# Designing a minibinder against a Rhodobacterales MPN domain

The target is an MPN domain-containing protein from Rhodobacterales, and the sequence here may be just one domain of it.

Target sequence: MDRPDLHFTSEAGATVTVTAKAFATMAEFAGKRSQRETGGILIGHYSDDLTSARIETASDEPPDSRAGRTWFVRGQVGLAGILEQAWREGRYYLGEWHSHPGASPAPSGQDLSAIAKMARHPTFMCHRPILVIIGGNFPQRPLVSATLAGKTGLTTRLSSALYCDKDERLLR

The binder is a helical miniprotein of 75 residues.

Starting sequence: NKKEAENEFEEKQRELRERAYDEGMSHDEVMEEFEELKEEFKEKMRENGLANSEDEMRSTVEELTALFFMMMPRR

Modelled complex:
């Protein structure tokens, strides 16, 4: 049985959905690496008006990634192939994810600086990368945060929707 | 030189991204043109001896390829 999707919103009306599949994937990868952070990239779609994003896939960590218990630096090996395949399927890079094992999913200042730096890059035209952090205890009791980075480098922490489908209350 | 070849490849990537957005290129059309750019870059690097190893070539191409798709405009 599939778990329900996770829904996040801003007061300005931006929404991010993390599909149950993408969430399960992040929880699985994080659970395999309980003594350090891990992470990868997020892939999916934006709505036509660019106010909503649907995260459909989360990658495993590239083998050249580096991590400790409280930090993660994503590598790049294998991402080209992942992104090429996503493109053939009509899907797009949406942002980054990483884990905070046994800890709050709140982004650190370093986490916010990294995603903001990507958003400010001149060649990331009209792009608003999403940062998803999975914390807590994997896979049974994960906690999740989502943050949007804007072109000016401003980051916005999103609120989880209280009710997203039949199992929404369990995701609070 | 190597930096000039990389800059040219990146410039052609940017031009392709802009055209894909402005002209509504299909995903297949973008993929075909990007593959041509990638092969052109590899050939230029090999012909001019601009990569220190095949591993360096592969790593550079993979990094620039990932950036291309990360920078594609939303549709």
């Amino acid at each position: 049985m599939d778990r329900p999707d996770l829904h996040f919103t801003s007061e300005a009306g931006a929404t991010v959905t993390v599909t149950a599949k993408a969430f399960a994937t992040m929880a699985e990868f994080a659970g395999k690496r309980s003594q350090r952070e891990t992470g990868g990239i997020l892939i999916g779609h934006y709505s036509d008006d660019l106010t909503s994003a649907r995260i459909e896939t989360a990658s495993d960590e590239p083998p050249d990634s580096r991590a400790g218990r409280t930090w993660f630096v994503r590598g790049q090996v294998g991402l080209a192939g992942i992104l090429e395949q996503a493109w053939r399927e009509g899907r797009y890079y949406l942002g980054e994810w990483h884990s905070h094992p046994g800890a709050s999913p709140a982004p650190s200042g370093q986490d916010l600086s990294a995603i903001a730096k990507m958003a400010r890059h001149p060649t990331f035209m009209c792009h608003r990368p999403i940062l998803v952090i999975i914390g807590g205890n994997f896979p049974q009791r994960p906690l999740v945060s989502a943050t949007l980075a804007g072109k000016t480098g401003l980051t916005t922490r999103l609120s989880s929707a209280l009710y997203c489908d039949k199992d929404e209350r369990l995701l609070r | 030189n190597k930096k000039e070849a990389e800059n040219e490849f990146e410039e052609k990537q940017r031009e392709l991204r802009e055209r894909a957005y402005d002209e509504g290129m299909s995903h297949d059309e973008v993929m075909e043109e990007f593959e041509e750019l990638k092969e052109e870059f590899k050939e230029k690097m090999r012909e001019n001896g601009l990569a220190n190893s095949e591993d360096e070539m592969r790593s550079t191409v993979e990094e620039l390829t990932a950036l291309f798709f990360m920078m594609m405009p939303r549709r």

The target's site includes a helix bearing Leu79, Ala80, Leu83, Glu84, Trp87 and Arg88. Nearby are the strand residues Tyr46, Tyr92 and Tyr93, and loops carrying Leu50, Gln76 through Gly78, and Thr123 through Cys126. The binder meets this surface with its second and third helices and its C-terminal tail.

All structures and outcomes here are computed predictions, with no assay behind them. Mutations are always in the binder, and each variant is built on and compared with the incumbent, the best design so far.

## Along the target's helix

Introduced into the starting design, glutamate 62 to arginine and alanine 66 to glutamate produce a large loss in predicted binding. Originally these third-helix residues rest against the target's Ala80 and Leu79, respectively. The variant has no reliable docked structure, so its new contacts are unknown. Burying a charge beside leucine could be costly, but the charge reversal at 62 could also be responsible.

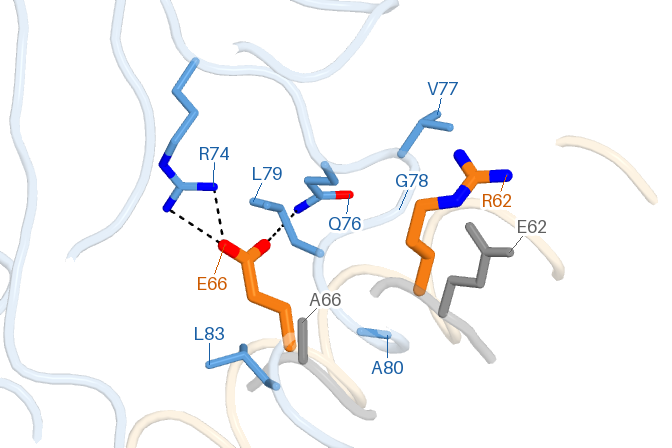
Alanine 66 to glutamate and glutamate 62 to arginine near the target's Leu79 and Ala80, with old side chains gray, new ones orange and target residues blue. These views use one predicted model apiece and draw its polar contacts as dashes; some don't hold up in repeat predictions, and the text doesn't count them.

With phenylalanine 34 to tryptophan and alanine 66 to valine, modelled engagement of the target stays about the same. In the second helix, Trp34 hydrogen-bonds to the target's Glu84, which phenylalanine only grazed. Val66 reaches beyond the target's Leu79 to Gln76, Ala80 and Leu83. However, the binder's Met70 leaves that Leu83, so the extra bulk may just trade one contact for another.

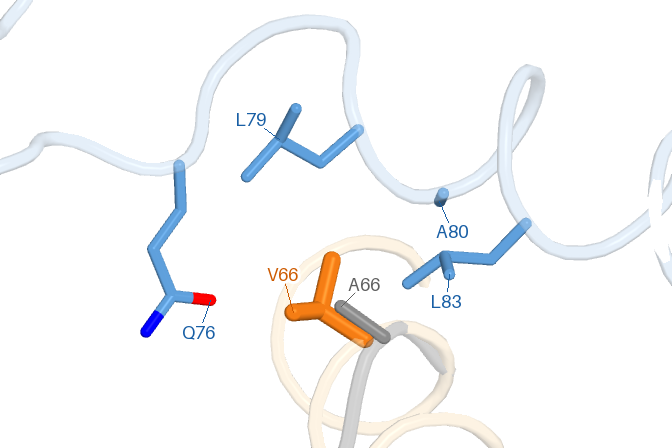
Alanine 66 to valine beside the target's Gln76, Leu79, Ala80 and Leu83.

When you put arginine 17 to histidine and glutamate 62 to alanine into the binder, predicted affinity falls. First-helix residue 17 loses its faint touch on the target's Thr123, and the shortened residue 62 hardly reaches the target's Ala80. The salt bridge from binder Lys38 to target Glu84 also disappears. Shortening both side chains may loosen the fit, though their effects can't be separated.

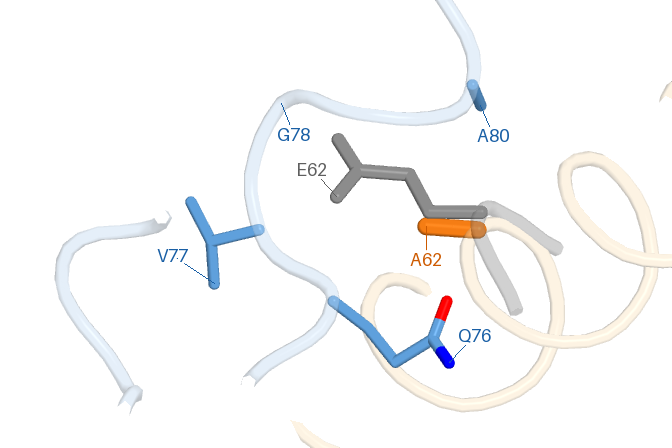
Glutamate 62 to alanine near the target's Gln76, Val77, Gly78 and Ala80.

For the variant with lysine 38 to asparagine and alanine 66 to isoleucine, expected affinity falls relative to the incumbent. Asparagine, shorter and uncharged, gives up the second helix's salt bridge to the target's Glu84. Ile66 touches the same residues valine did, and the binder's Met70 again loses the target's Leu83. Either the missing charge pair or crowding at 66 could contribute.

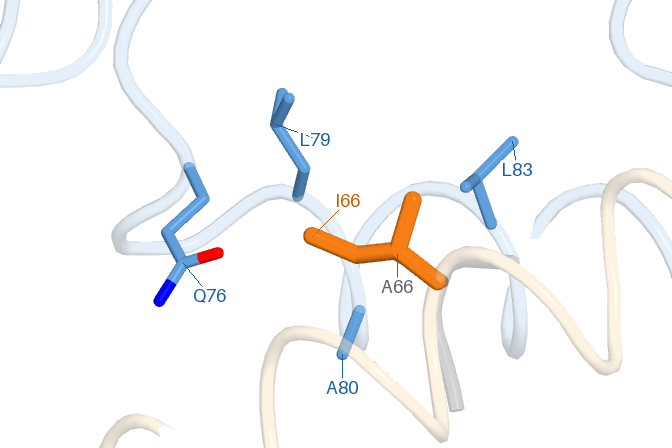
Alanine 66 to isoleucine against the target's Gln76, Leu79, Ala80 and Leu83.

## The Trp87 region and the neighboring tyrosines

As for histidine 27 to methionine with methionine 31 to phenylalanine, the binder is predicted to bind worse. In the second helix, His27 hydrogen-bonds to the target's Trp87 and Tyr92, whereas Met27 simply lies against Trp87 and Arg88. Phe31 keeps methionine's target partners, Glu84, Trp87 and Arg88. Polar contacts are lost and a rigid ring is added, but this pair can't tell you which matters.

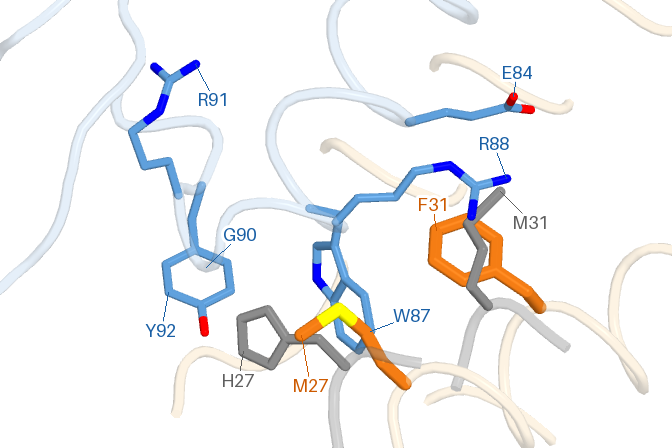
Histidine 27 to methionine and methionine 31 to phenylalanine around the target's Glu84, Trp87, Arg88 and Tyr92.

The short version for glutamate 63 to leucine with arginine 74 to lysine: likely no change in predicted binding. Leu63, in the third helix, makes fuller contact with the target's Gln76. In the tail, Arg74 lay against the target's Tyr46 and Leu50 and hydrogen-bonded to the Cys126 backbone. Lysine instead meets the target's Tyr46 and Tyr92 and bonds to the Tyr93 backbone, apparently an even exchange.

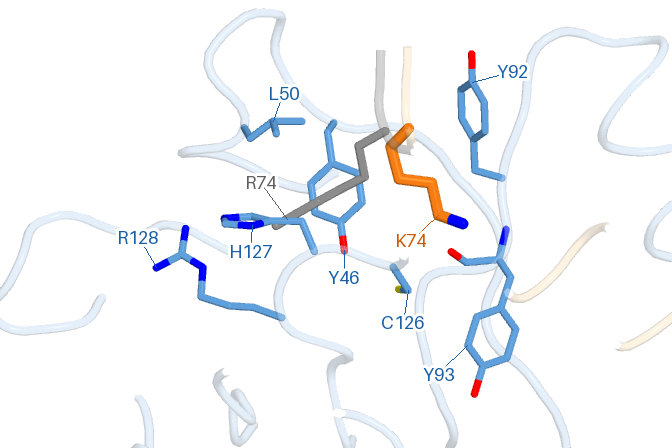
Arginine 74 to lysine among the target's Tyr46, Leu50, Tyr92, Tyr93 and Cys126.

Introduced into the incumbent, alanine 66 to leucine and phenylalanine 69 to leucine produce a large drop in computed binding. The binder's Phe69 spans the target's Leu83, Glu84 and Trp87, while Leu69 picks up Ala80 but no longer reaches Trp87. Leu66 extends to the target's Gln76 and Leu83, and binder Met70 once more loses Leu83. Removing the aromatic contact is a plausible cause, although added bulk at 66 may share the blame.

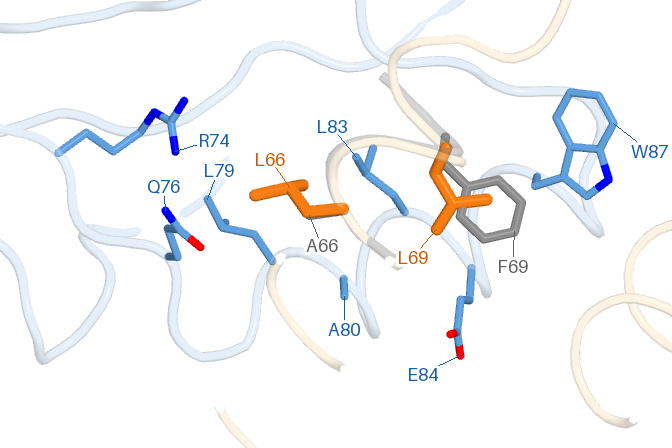
Phenylalanine 69 to leucine and alanine 66 to leucine along the target's Leu79, Ala80, Leu83, Glu84 and Trp87.

## The binder's tail and its surroundings

With proline 73 to glutamine and arginine 74 to proline, predicted engagement of the target strengthens. Pro73 only brushed the target's Tyr92. Gln73 hydrogen-bonds to the target's Tyr46 and the Tyr93 backbone, and nestles against Met125 and Cys126. Pro74 gives up arginine's hydrogen bond but fits against the target's Tyr46, Leu50 and Tyr92.

Proline's ring suits aromatic surfaces and may stiffen the tail, and the swap also removes a positive charge near the target's Arg128. Both mutations are carried forward in the new incumbent.

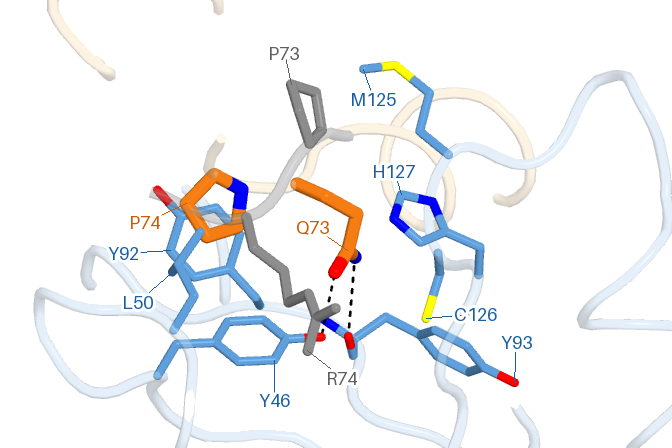
Proline 73 to glutamine and arginine 74 to proline by the target's Tyr46, Leu50, Tyr92, Tyr93, Met125 and Cys126.

When you put phenylalanine 69 to tyrosine and proline 74 to valine into this binder, modelled affinity drops. Tyr69 keeps the same target neighbors, Leu83, Glu84 and Trp87. Val74 retains only a glancing contact with the target's Tyr92, and the binder's Gln73 loses its bond to target Tyr46. That points toward the tail, without clearing the added hydroxyl at 69.

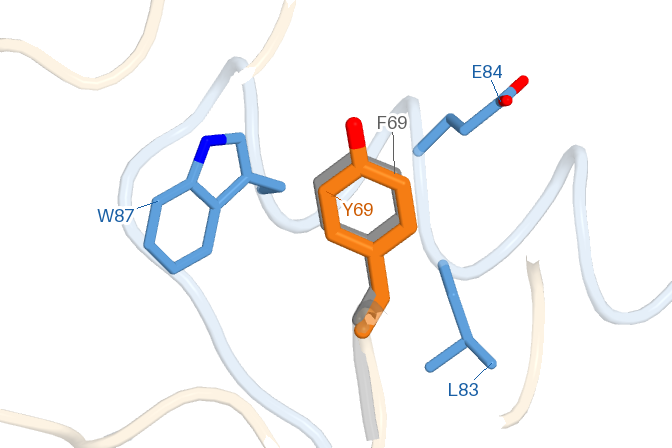
Phenylalanine 69 to tyrosine against the target's Leu83, Glu84 and Trp87.

For the variant with glutamate 62 to aspartate and glutamine 73 to leucine, predicted affinity stays about level. Asp62 keeps both the charge and the contact with the target's Ala80. Leu73 forfeits glutamine's hydrogen bonds but sits against the target's Tyr46, Met125 and Cys126, so nonpolar contact may be able to substitute here. The incumbent keeps Glu62 and Gln73.

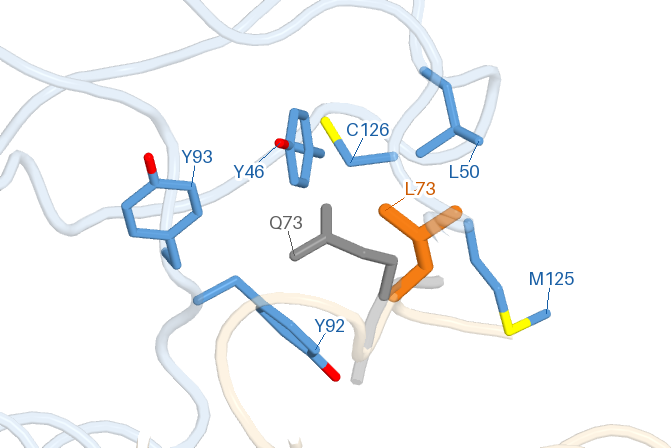
Glutamine 73 to leucine near the target's Tyr46, Tyr93, Met125 and Cys126.

As for histidine 27 to isoleucine with glutamine 73 to phenylalanine, the binder ends up binding far worse in the prediction. Ile27 touches the target's Trp87 and Arg88 without histidine's hydrogen bonds. Phe73 keeps the target's Met125 and Cys126 but loses both bonds and, unlike leucine, misses Tyr46. The ring may fit this spot poorly, though neither mutation is tested alone.

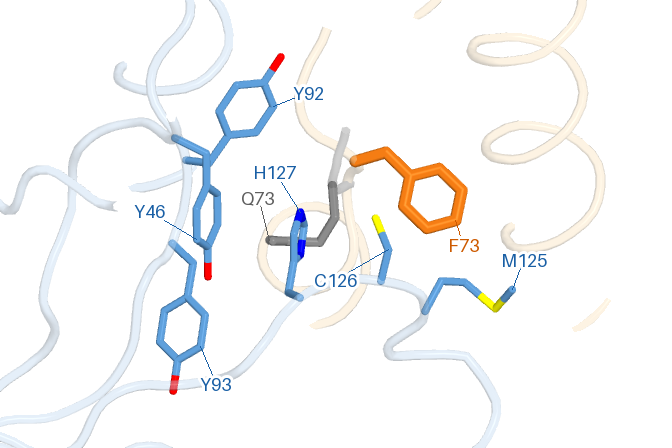
Glutamine 73 to phenylalanine near the target's Tyr46, Met125 and Cys126.

The short version for serine 59 to valine with arginine 75 to lysine: worse binding is expected. Third-helix residue 59 has no lasting target contact either way. At the tail's end, arginine skims the target's Leu50 and Met125, and lysine only Leu50. The binder's Met71 also loses the target's Phe124, but these small shifts don't clearly explain the result.

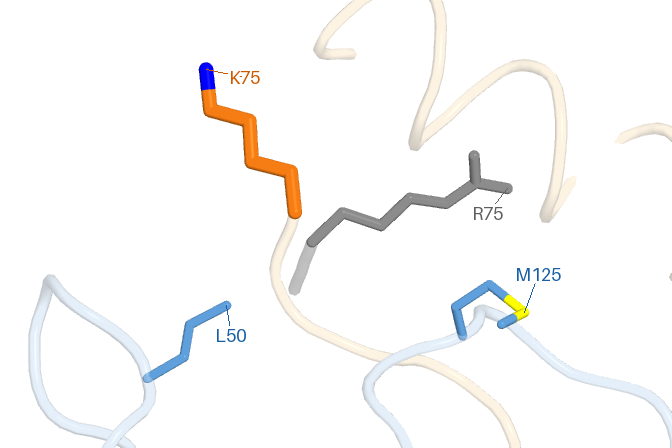
Arginine 75 to lysine near the target's Leu50 and Met125.

Introduced into the incumbent, histidine 27 to leucine and proline 74 to arginine produce a large loss in predicted binding. Leu27 exchanges histidine's hydrogen bonds for contact with the target's Trp87 and Arg88. Binder Arg74 doesn't recover its starting position and only grazes the target's Trp87 and Tyr92, while binder Gln73 loses its bond to target Tyr46. Restoring an old residue need not restore its contacts once its neighbor has changed.

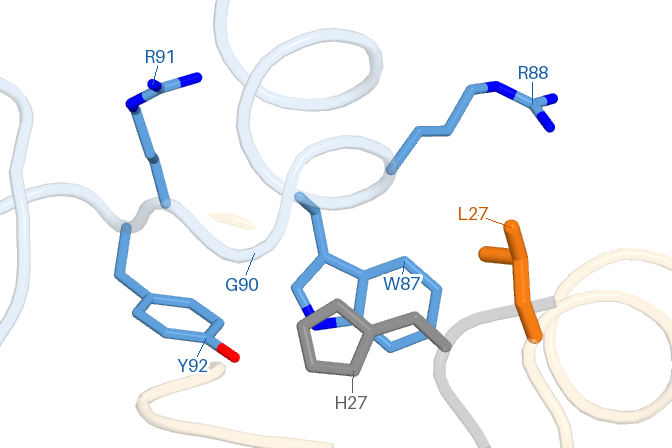
Histidine 27 to leucine beside the target's Trp87, Arg88 and Tyr92.

## Around Arg88, Tyr46 and the Met125 loop

With histidine 27 to lysine alone, computed engagement of the target intensifies. Lys27 also drops histidine's hydrogen bonds and lies against the target's Trp87 and Arg88, so those bonds are evidently dispensable. The binder's Asp28 gains a salt bridge to target Arg88, and its Glu62 bonds to the target's Gly78 backbone, while the bridge from binder Lys38 to target Glu84 goes.

Lysine's long chain can cover a tryptophan ring while leaving its charge in water, which may suit this position. The nonpolar replacements had the same neighbors but came with other mutations, so the comparison is imperfect. Lys27 joins the incumbent.

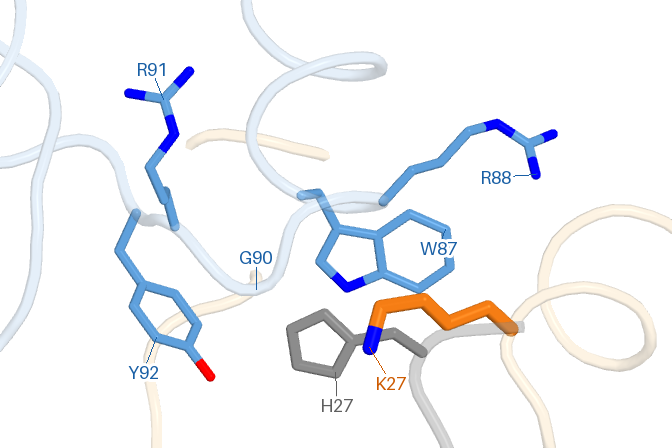
Histidine 27 to lysine beside the target's Trp87, Arg88 and Tyr92.

When you put proline 74 to methionine into the binder, expected affinity falls. Proline's contacts with the target's Tyr46, Leu50 and Tyr92 vanish, and methionine finds no stable partner. Binder Gln73 loses its bond to target Tyr46, as it did with valine or arginine next door. This single mutation supports the idea that proline holds the tail in shape.

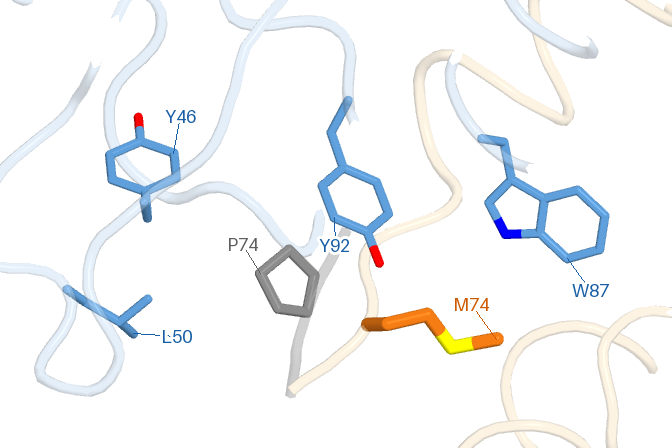
Proline 74 to methionine near the target's Tyr46, Leu50 and Tyr92.

For the variant with glutamate 63 to glutamine and methionine 71 to asparagine, predicted affinity rises above the incumbent's. Gln63 sheds a charge and stays against the target's Gln76. At the end of the third helix, Asn71 keeps methionine's contact with the target's Met125 and adds hydrogen bonds to the backbone of Thr123 and Met125. A short amide suits exposed loop backbone and is the likelier contributor, though it isn't isolated. Both mutations are kept.

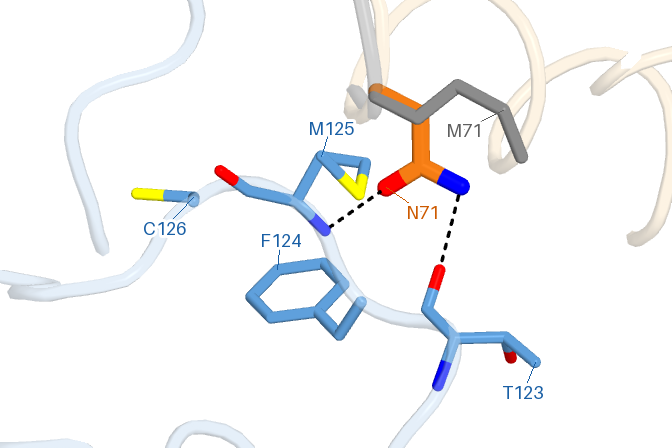
Methionine 71 to asparagine against the target's Thr123, Phe124, Met125 and Cys126.

As for alanine 66 to serine, the binder is predicted to bind about as well as before. Alanine's contacts with the target's Leu79 and Ala80 give way to a hydrogen bond with the Ala80 backbone. That bond may only repay the cost of taking a hydroxyl out of water. Ala66 stays.

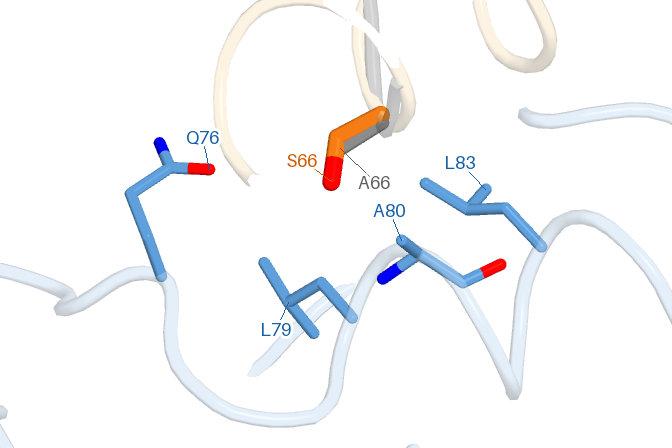
Alanine 66 to serine by the target's Leu79, Ala80 and Leu83.

## The interface as a whole

The best design carries histidine 27 to lysine, glutamate 63 to glutamine, methionine 71 to asparagine, proline 73 to glutamine and arginine 74 to proline. It is predicted to bind far better than the starting design, with a confidently modelled interface.

Final sequence: NKKEAENEFEEKQRELRERAYDEGMSKDEVMEEFEELKEEFKEKMRENGLANSEDEMRSTVEQLTALFFMNMQPR

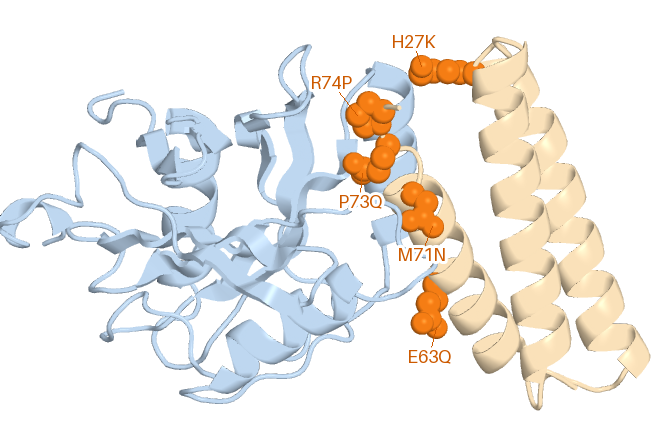
The final complex, with the target pale blue, the binder pale orange and side chains that differ from the start as orange spheres.

The predictions favor covering the target's Leu83 and Trp87 with a largely nonpolar surface: Phe69 touches both, supported by the binder's Val30, Met31, Met70 and Met72. At its edge they favor lysine at 27, with the binder's Asp28 pairing with target Arg88. Position 62 does best with an acid, and 66 with a small residue, alanine, serine or at most valine.

Toward the target's loops and tyrosines, the predictions favor amides that reach the backbone: asparagine at 71, tested together with glutamine at 63, and glutamine at 73, where leucine also seems tolerated. Next to that glutamine, proline is preferred at 74, against the target's Tyr46, Leu50 and Tyr92.

The clearest thing to avoid is replacing that proline. The predictions also argue against bulky or charged residues at 66, replacements for Phe69, phenylalanine at 73 and purely nonpolar residues at 27, although each of those warnings comes from paired mutations.